# Designing a nanobody against a plasmid stabilization protein

The target is a bacterial plasmid stabilization protein.

Target sequence: MPDTYKLLILSTAAKELQSLREPNYSRIKQRILLLASNPHPRGSSKLTGREGWRIRAGDYRIIYEISDEDKSVTNLHIGHRRNVYKNL

Starting nanobody, numbered sequentially rather than by an antibody scheme: QVQLVETGGGLVQPGGSLRLSCTASGFTFSRYAINWVRQAPGKGLEWLSGINHNGAILYYADSVKGRFTISRDNAKNTLYLQMNSLQPDDTAVYFCAKSAEEDTNDLNPNPALDYWGQGTQVTVSS

All structures and binding effects described here are predicted, not measured.

## 1. Asn108Asp + Asn110Asp

In the binder's CDR3, Asn108 rests against target Gln18, while Asn110 has no consistent partner. In the prediction, the double change seems to hurt badly. The candidate finds no reliable binding position, so contacts cannot explain the loss.

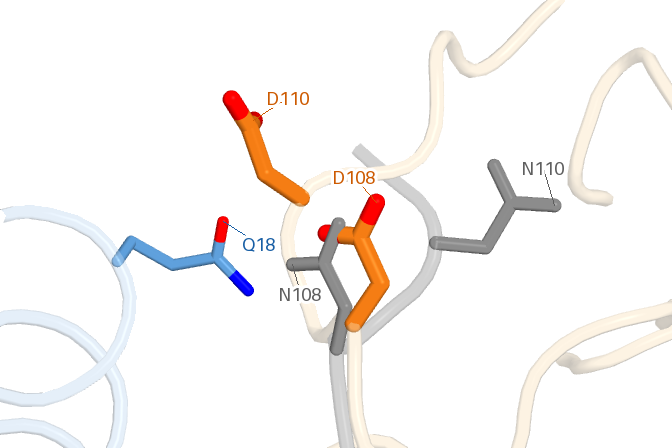
Asn108Asp + Asn110Asp near target Gln18, with old side chains gray, new ones orange and target residues blue. Only one of the repeated predictions is pictured each time, with dashes for its possible hydrogen bonds; the text counts only contacts that most of the models share.

## 2. Leu58Val

Leu58, in CDR2, pairs its backbone with target Leu7 and Ile9 and lies against target Leu8. With valine, predicted binding deteriorates versus the parent sequence. Those contacts persist and binder Asp106 gains a salt bridge to target Lys29. Valine also touches target Lys6, which loses its hydrogen bond to binder Gly55. The longer leucine may fit this strand better.

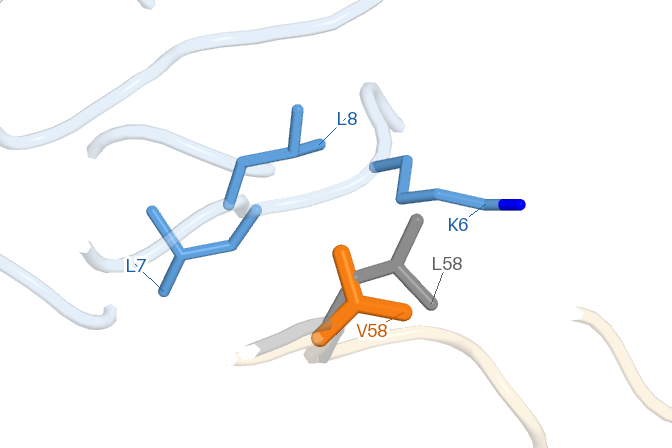
Leu58Val beside target Lys6, Leu7 and Leu8.

## 3. Tyr59Thr

Tyr59, in CDR2, sits against target Ile9. The modeled complex bearing Tyr59Thr is likely far looser than with the parent sequence. Threonine hardly reaches Ile9, and binder Leu107 loses target Ile32 and Leu33. This hydrophobic patch probably needs a larger side chain to cover it.

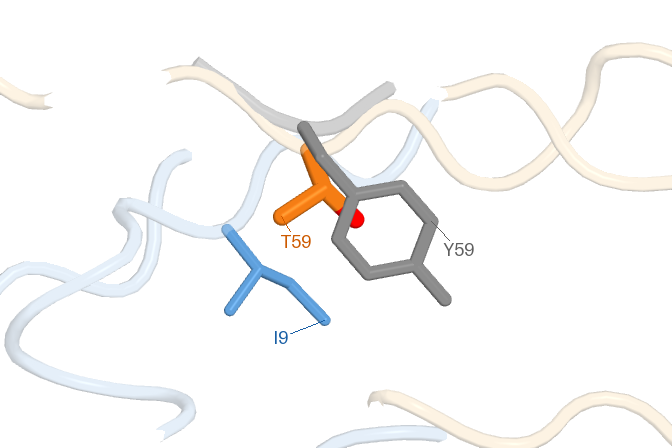
Tyr59Thr beside target Ile9.

## 4. Asn108Asp

Binder Asn108, which contacts target Gln18, now changes alone. The modeled complex suggests that Asn108Asp greatly loosens binding. Aspartate only grazes Gln18, and a new salt bridge from binder Asp106 to target Lys29 does not compensate. The two side chains are similar in shape, so burying a charge may be the cost.

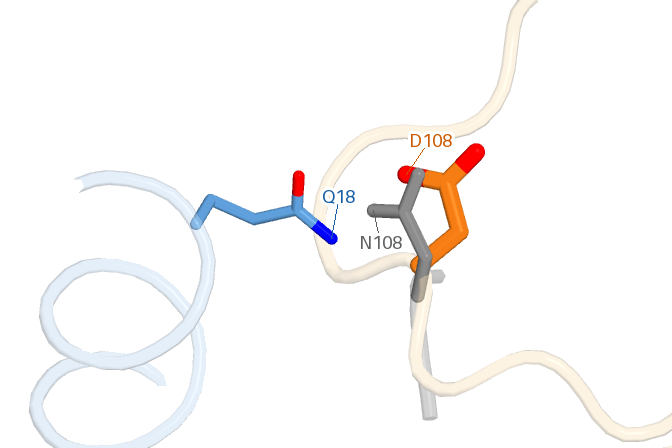
Asn108Asp beside target Gln18.

## 5. Asp106Phe

Asp106, in CDR3, makes no lasting contact with the target. The Asp106Phe change seems to hurt predicted binding. The ring merely brushes target Gln18, Tyr25 and Lys29, perhaps leaving a hydrophobic group exposed for little return.

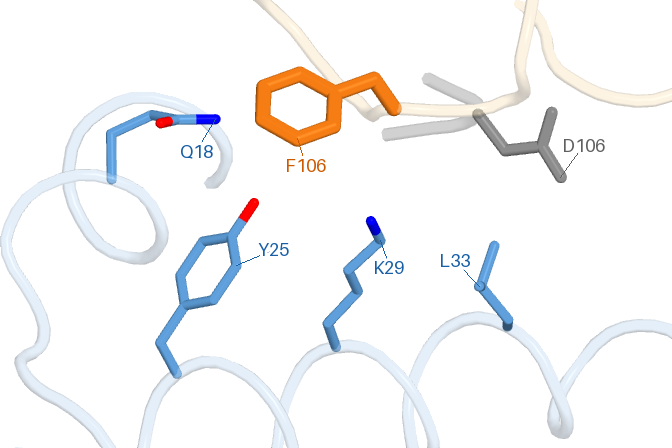
Asp106Phe near target Gln18, Tyr25, Lys29 and Leu33.

## 6. Ala56Tyr + Leu107Asp

Ala56, in CDR2, pairs its backbone with target Leu7. Leu107, in CDR3, nestles among target Ile9, Leu17, Lys29, Ile32 and Leu33. With both mutations, computed binding deteriorates. Tyr56 keeps the backbone bond, while Asp107 trades the packing for a salt bridge to Lys29. Lost hydrophobic contact is a plausible cause, though neither mutation is isolated.

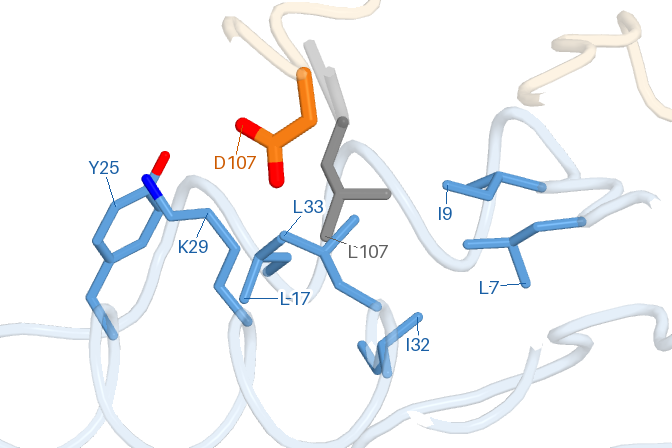
Leu107Asp among target residues including Ile9, Leu17, Lys29 and Leu33.

## 7. Pro109Ala

Pro109, in CDR3, leans on target Ala14. The complex bearing Pro109Ala is predicted to be tighter, and the mutation joins the parent sequence. Alanine only skims target Ser11 and Ala14, so contacts do not explain the gain. Removing proline's backbone constraint may let the loop settle better.

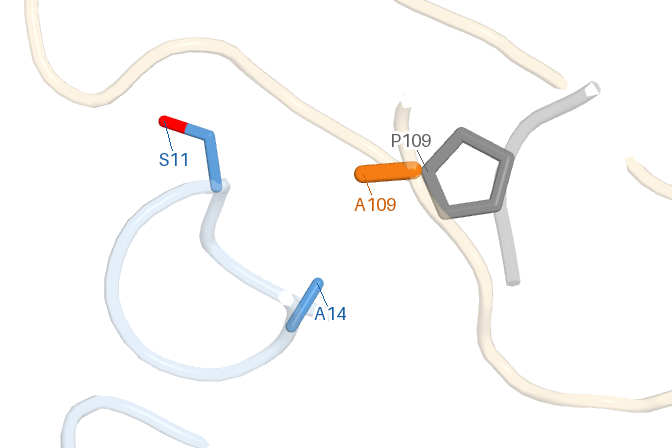
Pro109Ala beside target Ser11 and Ala14.

## 8. Ile57Phe

Ile57, in CDR2, lies against target Leu7. Modeling suggests that Ile57Phe loosens binding severely. No dependable arrangement of the complex emerges. One possibility is that the ring disturbs the backbone pairing on either side of it.

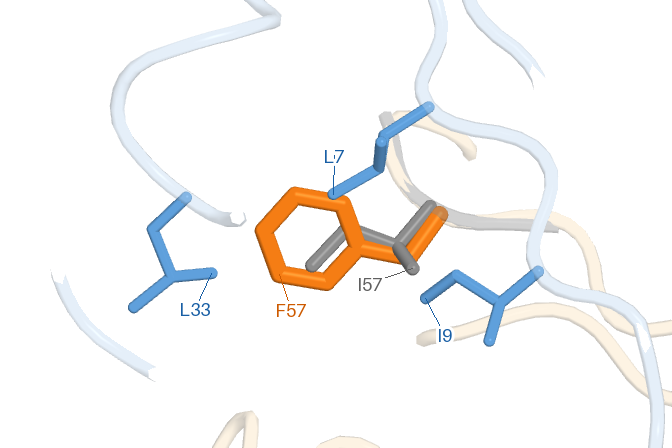
Ile57Phe near target Leu7, Ile9 and Leu33.

## 9. Ala56Trp

Binder Ala56 offers only its backbone hydrogen bond to target Leu7. The Ala56Trp change seems to help predicted binding and is carried forward. Tryptophan keeps that bond and spreads over target Thr4, Tyr5 and Lys6. The added buried surface probably outweighs the loss of a backbone hydrogen bond from binder Asp106 to target Gln18.

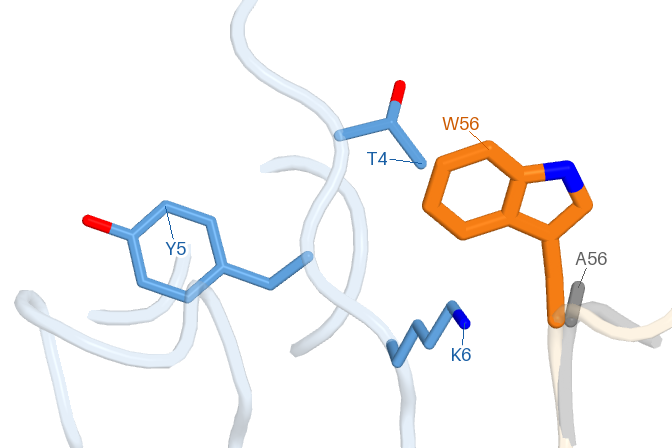
Ala56Trp beside target Thr4, Tyr5 and Lys6.

## 10. Trp56Ser

Binder Trp56 now covers target Thr4, Tyr5 and Lys6. With serine, predicted binding deteriorates versus the parent sequence. The backbone bond to target Leu7 stays and binder Gly55 gains one to Lys6, but the ring's packing disappears. This supports the idea that the large side chain supplies the benefit.

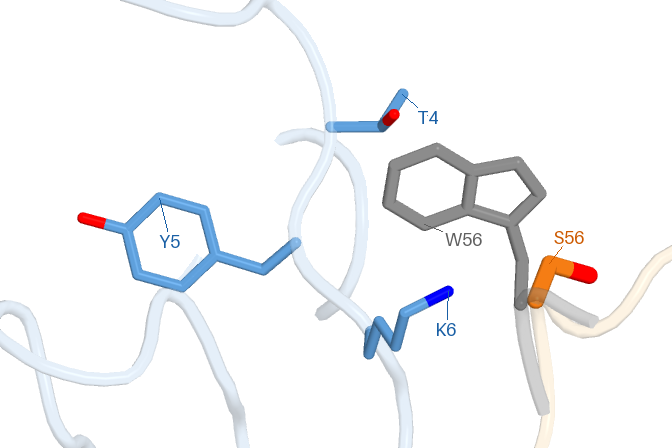
Trp56Ser beside target Thr4, Tyr5 and Lys6.

## 11. Tyr59Met + Asp106Trp

Binder Tyr59 contacts target Ile9, while binder Asp106 grazes target Leu17, Gln18, Tyr25 and Lys29. The modeled complex is likely about as tight as before, and the parent sequence stays. Met59 touches target Ile9 and Ala14. Trp106 reaches target Leu33 and takes over Ile9, Leu17 and Lys29 from binder Leu107. The candidate appears to exchange one hydrophobic anchor for another.

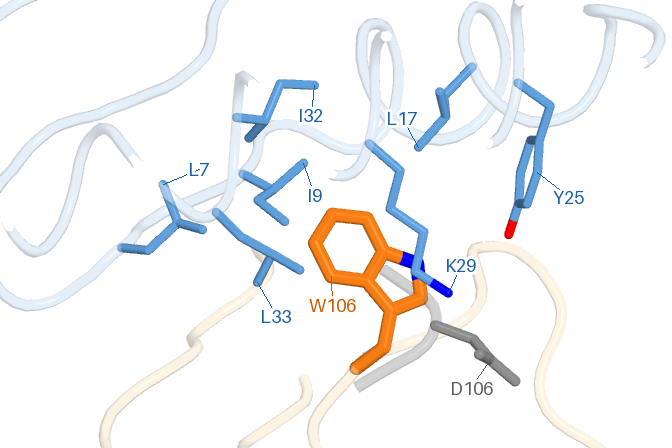
Asp106Trp among target residues including Ile9, Leu17, Lys29 and Leu33.

## 12. Leu107Trp

Binder Leu107 occupies the patch formed by target Ile9, Leu17, Lys29, Ile32 and Leu33. The modeled complex suggests that Leu107Trp greatly loosens binding. Yet tryptophan keeps these partners, reaches target Ala14 and bonds through its backbone to target Gln18. The contacts do not explain the loss, although the bulky ring may strain the fit.

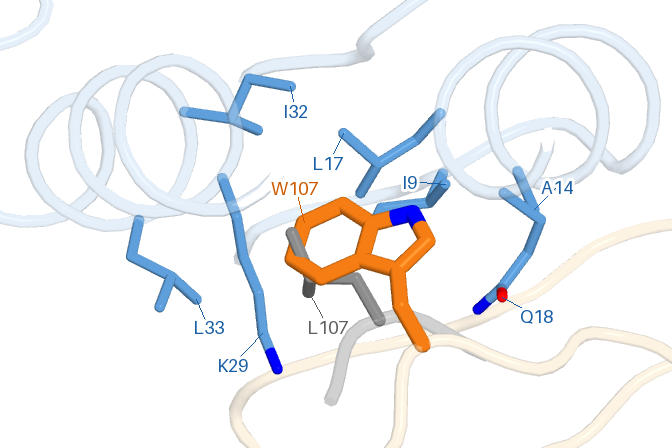
Leu107Trp among target residues including Ile9, Ala14, Leu17 and Gln18.

## 13. Leu107Lys

The same binder leucine, on the same largely nonpolar patch, becomes lysine. This change seems to hurt predicted binding badly, and the candidate cannot be placed reliably on the target. A charge is probably costly here, consistent with the earlier candidate carrying Asp107.

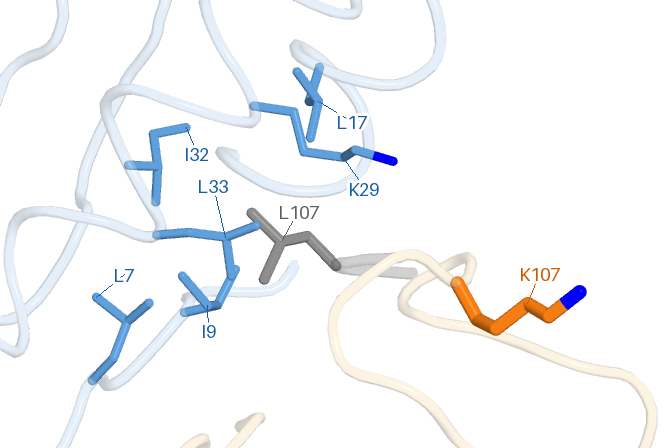
Leu107Lys overlaid on the parent's pose, near target Ile9, Leu17, Lys29 and Leu33.

## 14. Tyr59Leu + Asn105Asp

Binder Tyr59 rests on target Ile9, and Asn105, in CDR3, lightly touches target Lys29 and Leu33. Predicted binding improves over the parent sequence, and both mutations are kept. Leu59 holds Ile9, and the Asp105 backbone hydrogen-bonds to Lys29. Binder Trp56 also shifts from target Thr4, Tyr5 and Lys6 onto Leu7, Leu33 and Ala36. That more hydrophobic seat may help, but neither mutation can be credited alone.

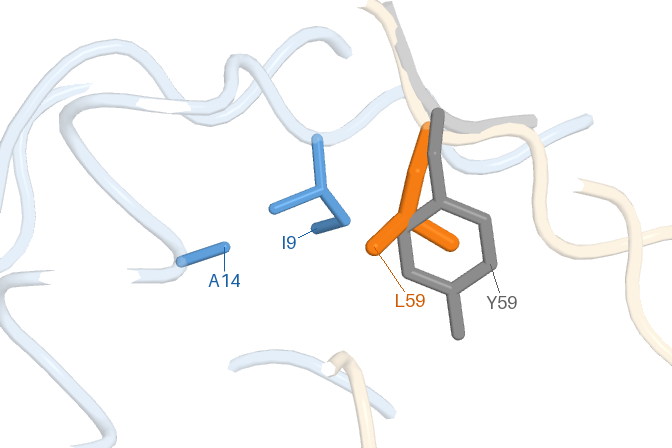
Tyr59Leu beside target Ile9 and Ala14.

## 15. Gly55Asn

Gly55, in CDR2, hydrogen-bonds through its backbone to target Lys6. The complex bearing Gly55Asn is predicted to be about as tight, so glycine stays. Asparagine makes the same bond, and its side chain apparently adds little.

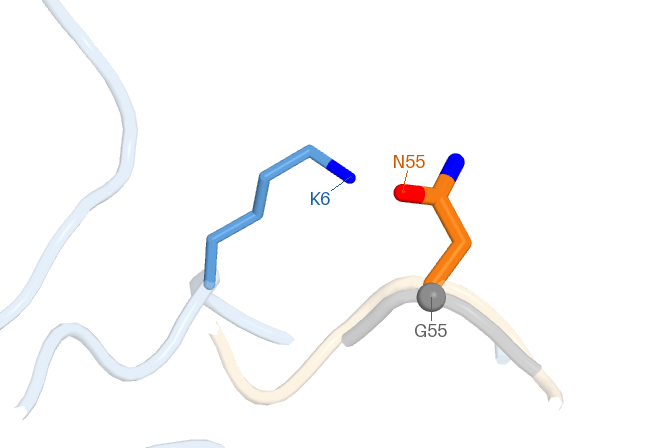
Gly55Asn beside target Lys6.

## 16. Leu59Trp

Binder Leu59 sits against target Ile9. The modeled complex suggests that Leu59Trp loosens binding. Tryptophan still meets Ile9, but binder Asp105 and Leu107 lose backbone hydrogen bonds to target Lys29 and Gln18, respectively, and binder Ala109 leaves target Ser11. The larger ring may displace CDR3.

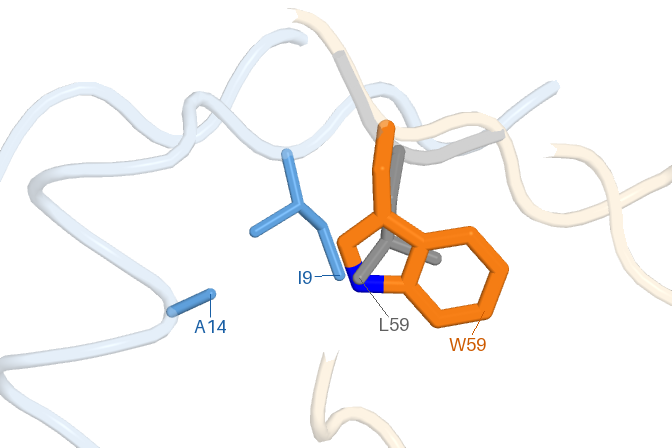
Leu59Trp beside target Ile9 and Ala14.

## 17. Trp56Ala

Binder Trp56 lies across target Leu7, Leu33 and Ala36. Restoring alanine seems to hurt predicted binding. The backbone bond to Leu7 survives and binder Ile57 gains contact with that residue, but the ring's packing is gone. Tryptophan thus appears useful in its new seat too.

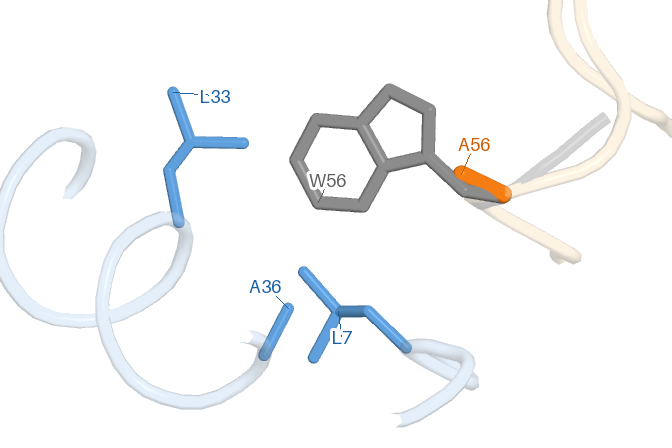
Trp56Ala near target Leu7, Leu33 and Ala36.

## What this target wants from a binder

The best design is candidate 14, which carries Ala56Trp + Tyr59Leu + Asn105Asp + Pro109Ala and is predicted to bind far better than the starting nanobody.

Final sequence: QVQLVETGGGLVQPGGSLRLSCTASGFTFSRYAINWVRQAPGKGLEWLSGINHNGWILLYADSVKGRFTISRDNAKNTLYLQMNSLQPDDTAVYFCAKSAEEDTDDLNANPALDYWGQGTQVTVSS

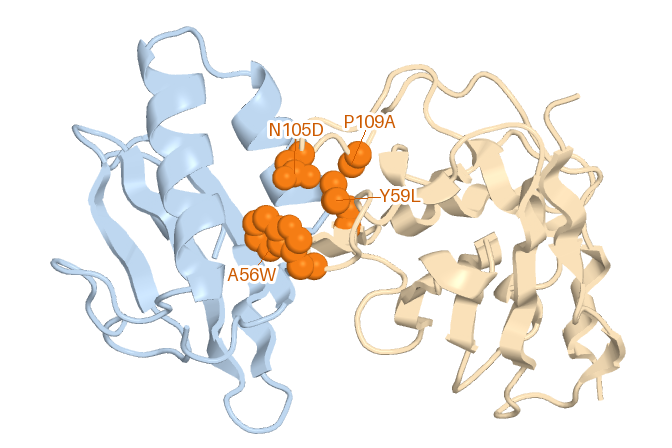
The final complex, with the target pale blue, the binder pale orange and side chains that differ from the start as orange spheres.

The predictions favor a binder that pairs with the target's strand, using the backbones of positions 56, 58 and 60 to meet target Leu7, Ile9 and Ser11. In the binder framework, Tyr60 contacts target Leu8, Asp62 hydrogen-bonds to target Ser11 and Thr12, and Lys65 rests on target Leu10. These framework positions are never varied, so their preferences remain unknown.

Around this pairing, the predictions favor hydrophobic side chains sized to each binder position: a large tryptophan at 56, isoleucine at 57, and leucine at 58, 59 and 107. Leu107 anchors CDR3 against target Leu17, Lys29 and Leu33. Nearby, asparagine is preferred to aspartate at 108 and alanine to proline at 109, while Asp105 is supported only together with Leu59.

They disfavor small residues at 56, phenylalanine at 57 or 106, valine at 58, threonine or tryptophan at 59, and a charge or bulky ring at 107. Extra contacts or a new salt bridge do not by themselves ensure better predicted binding.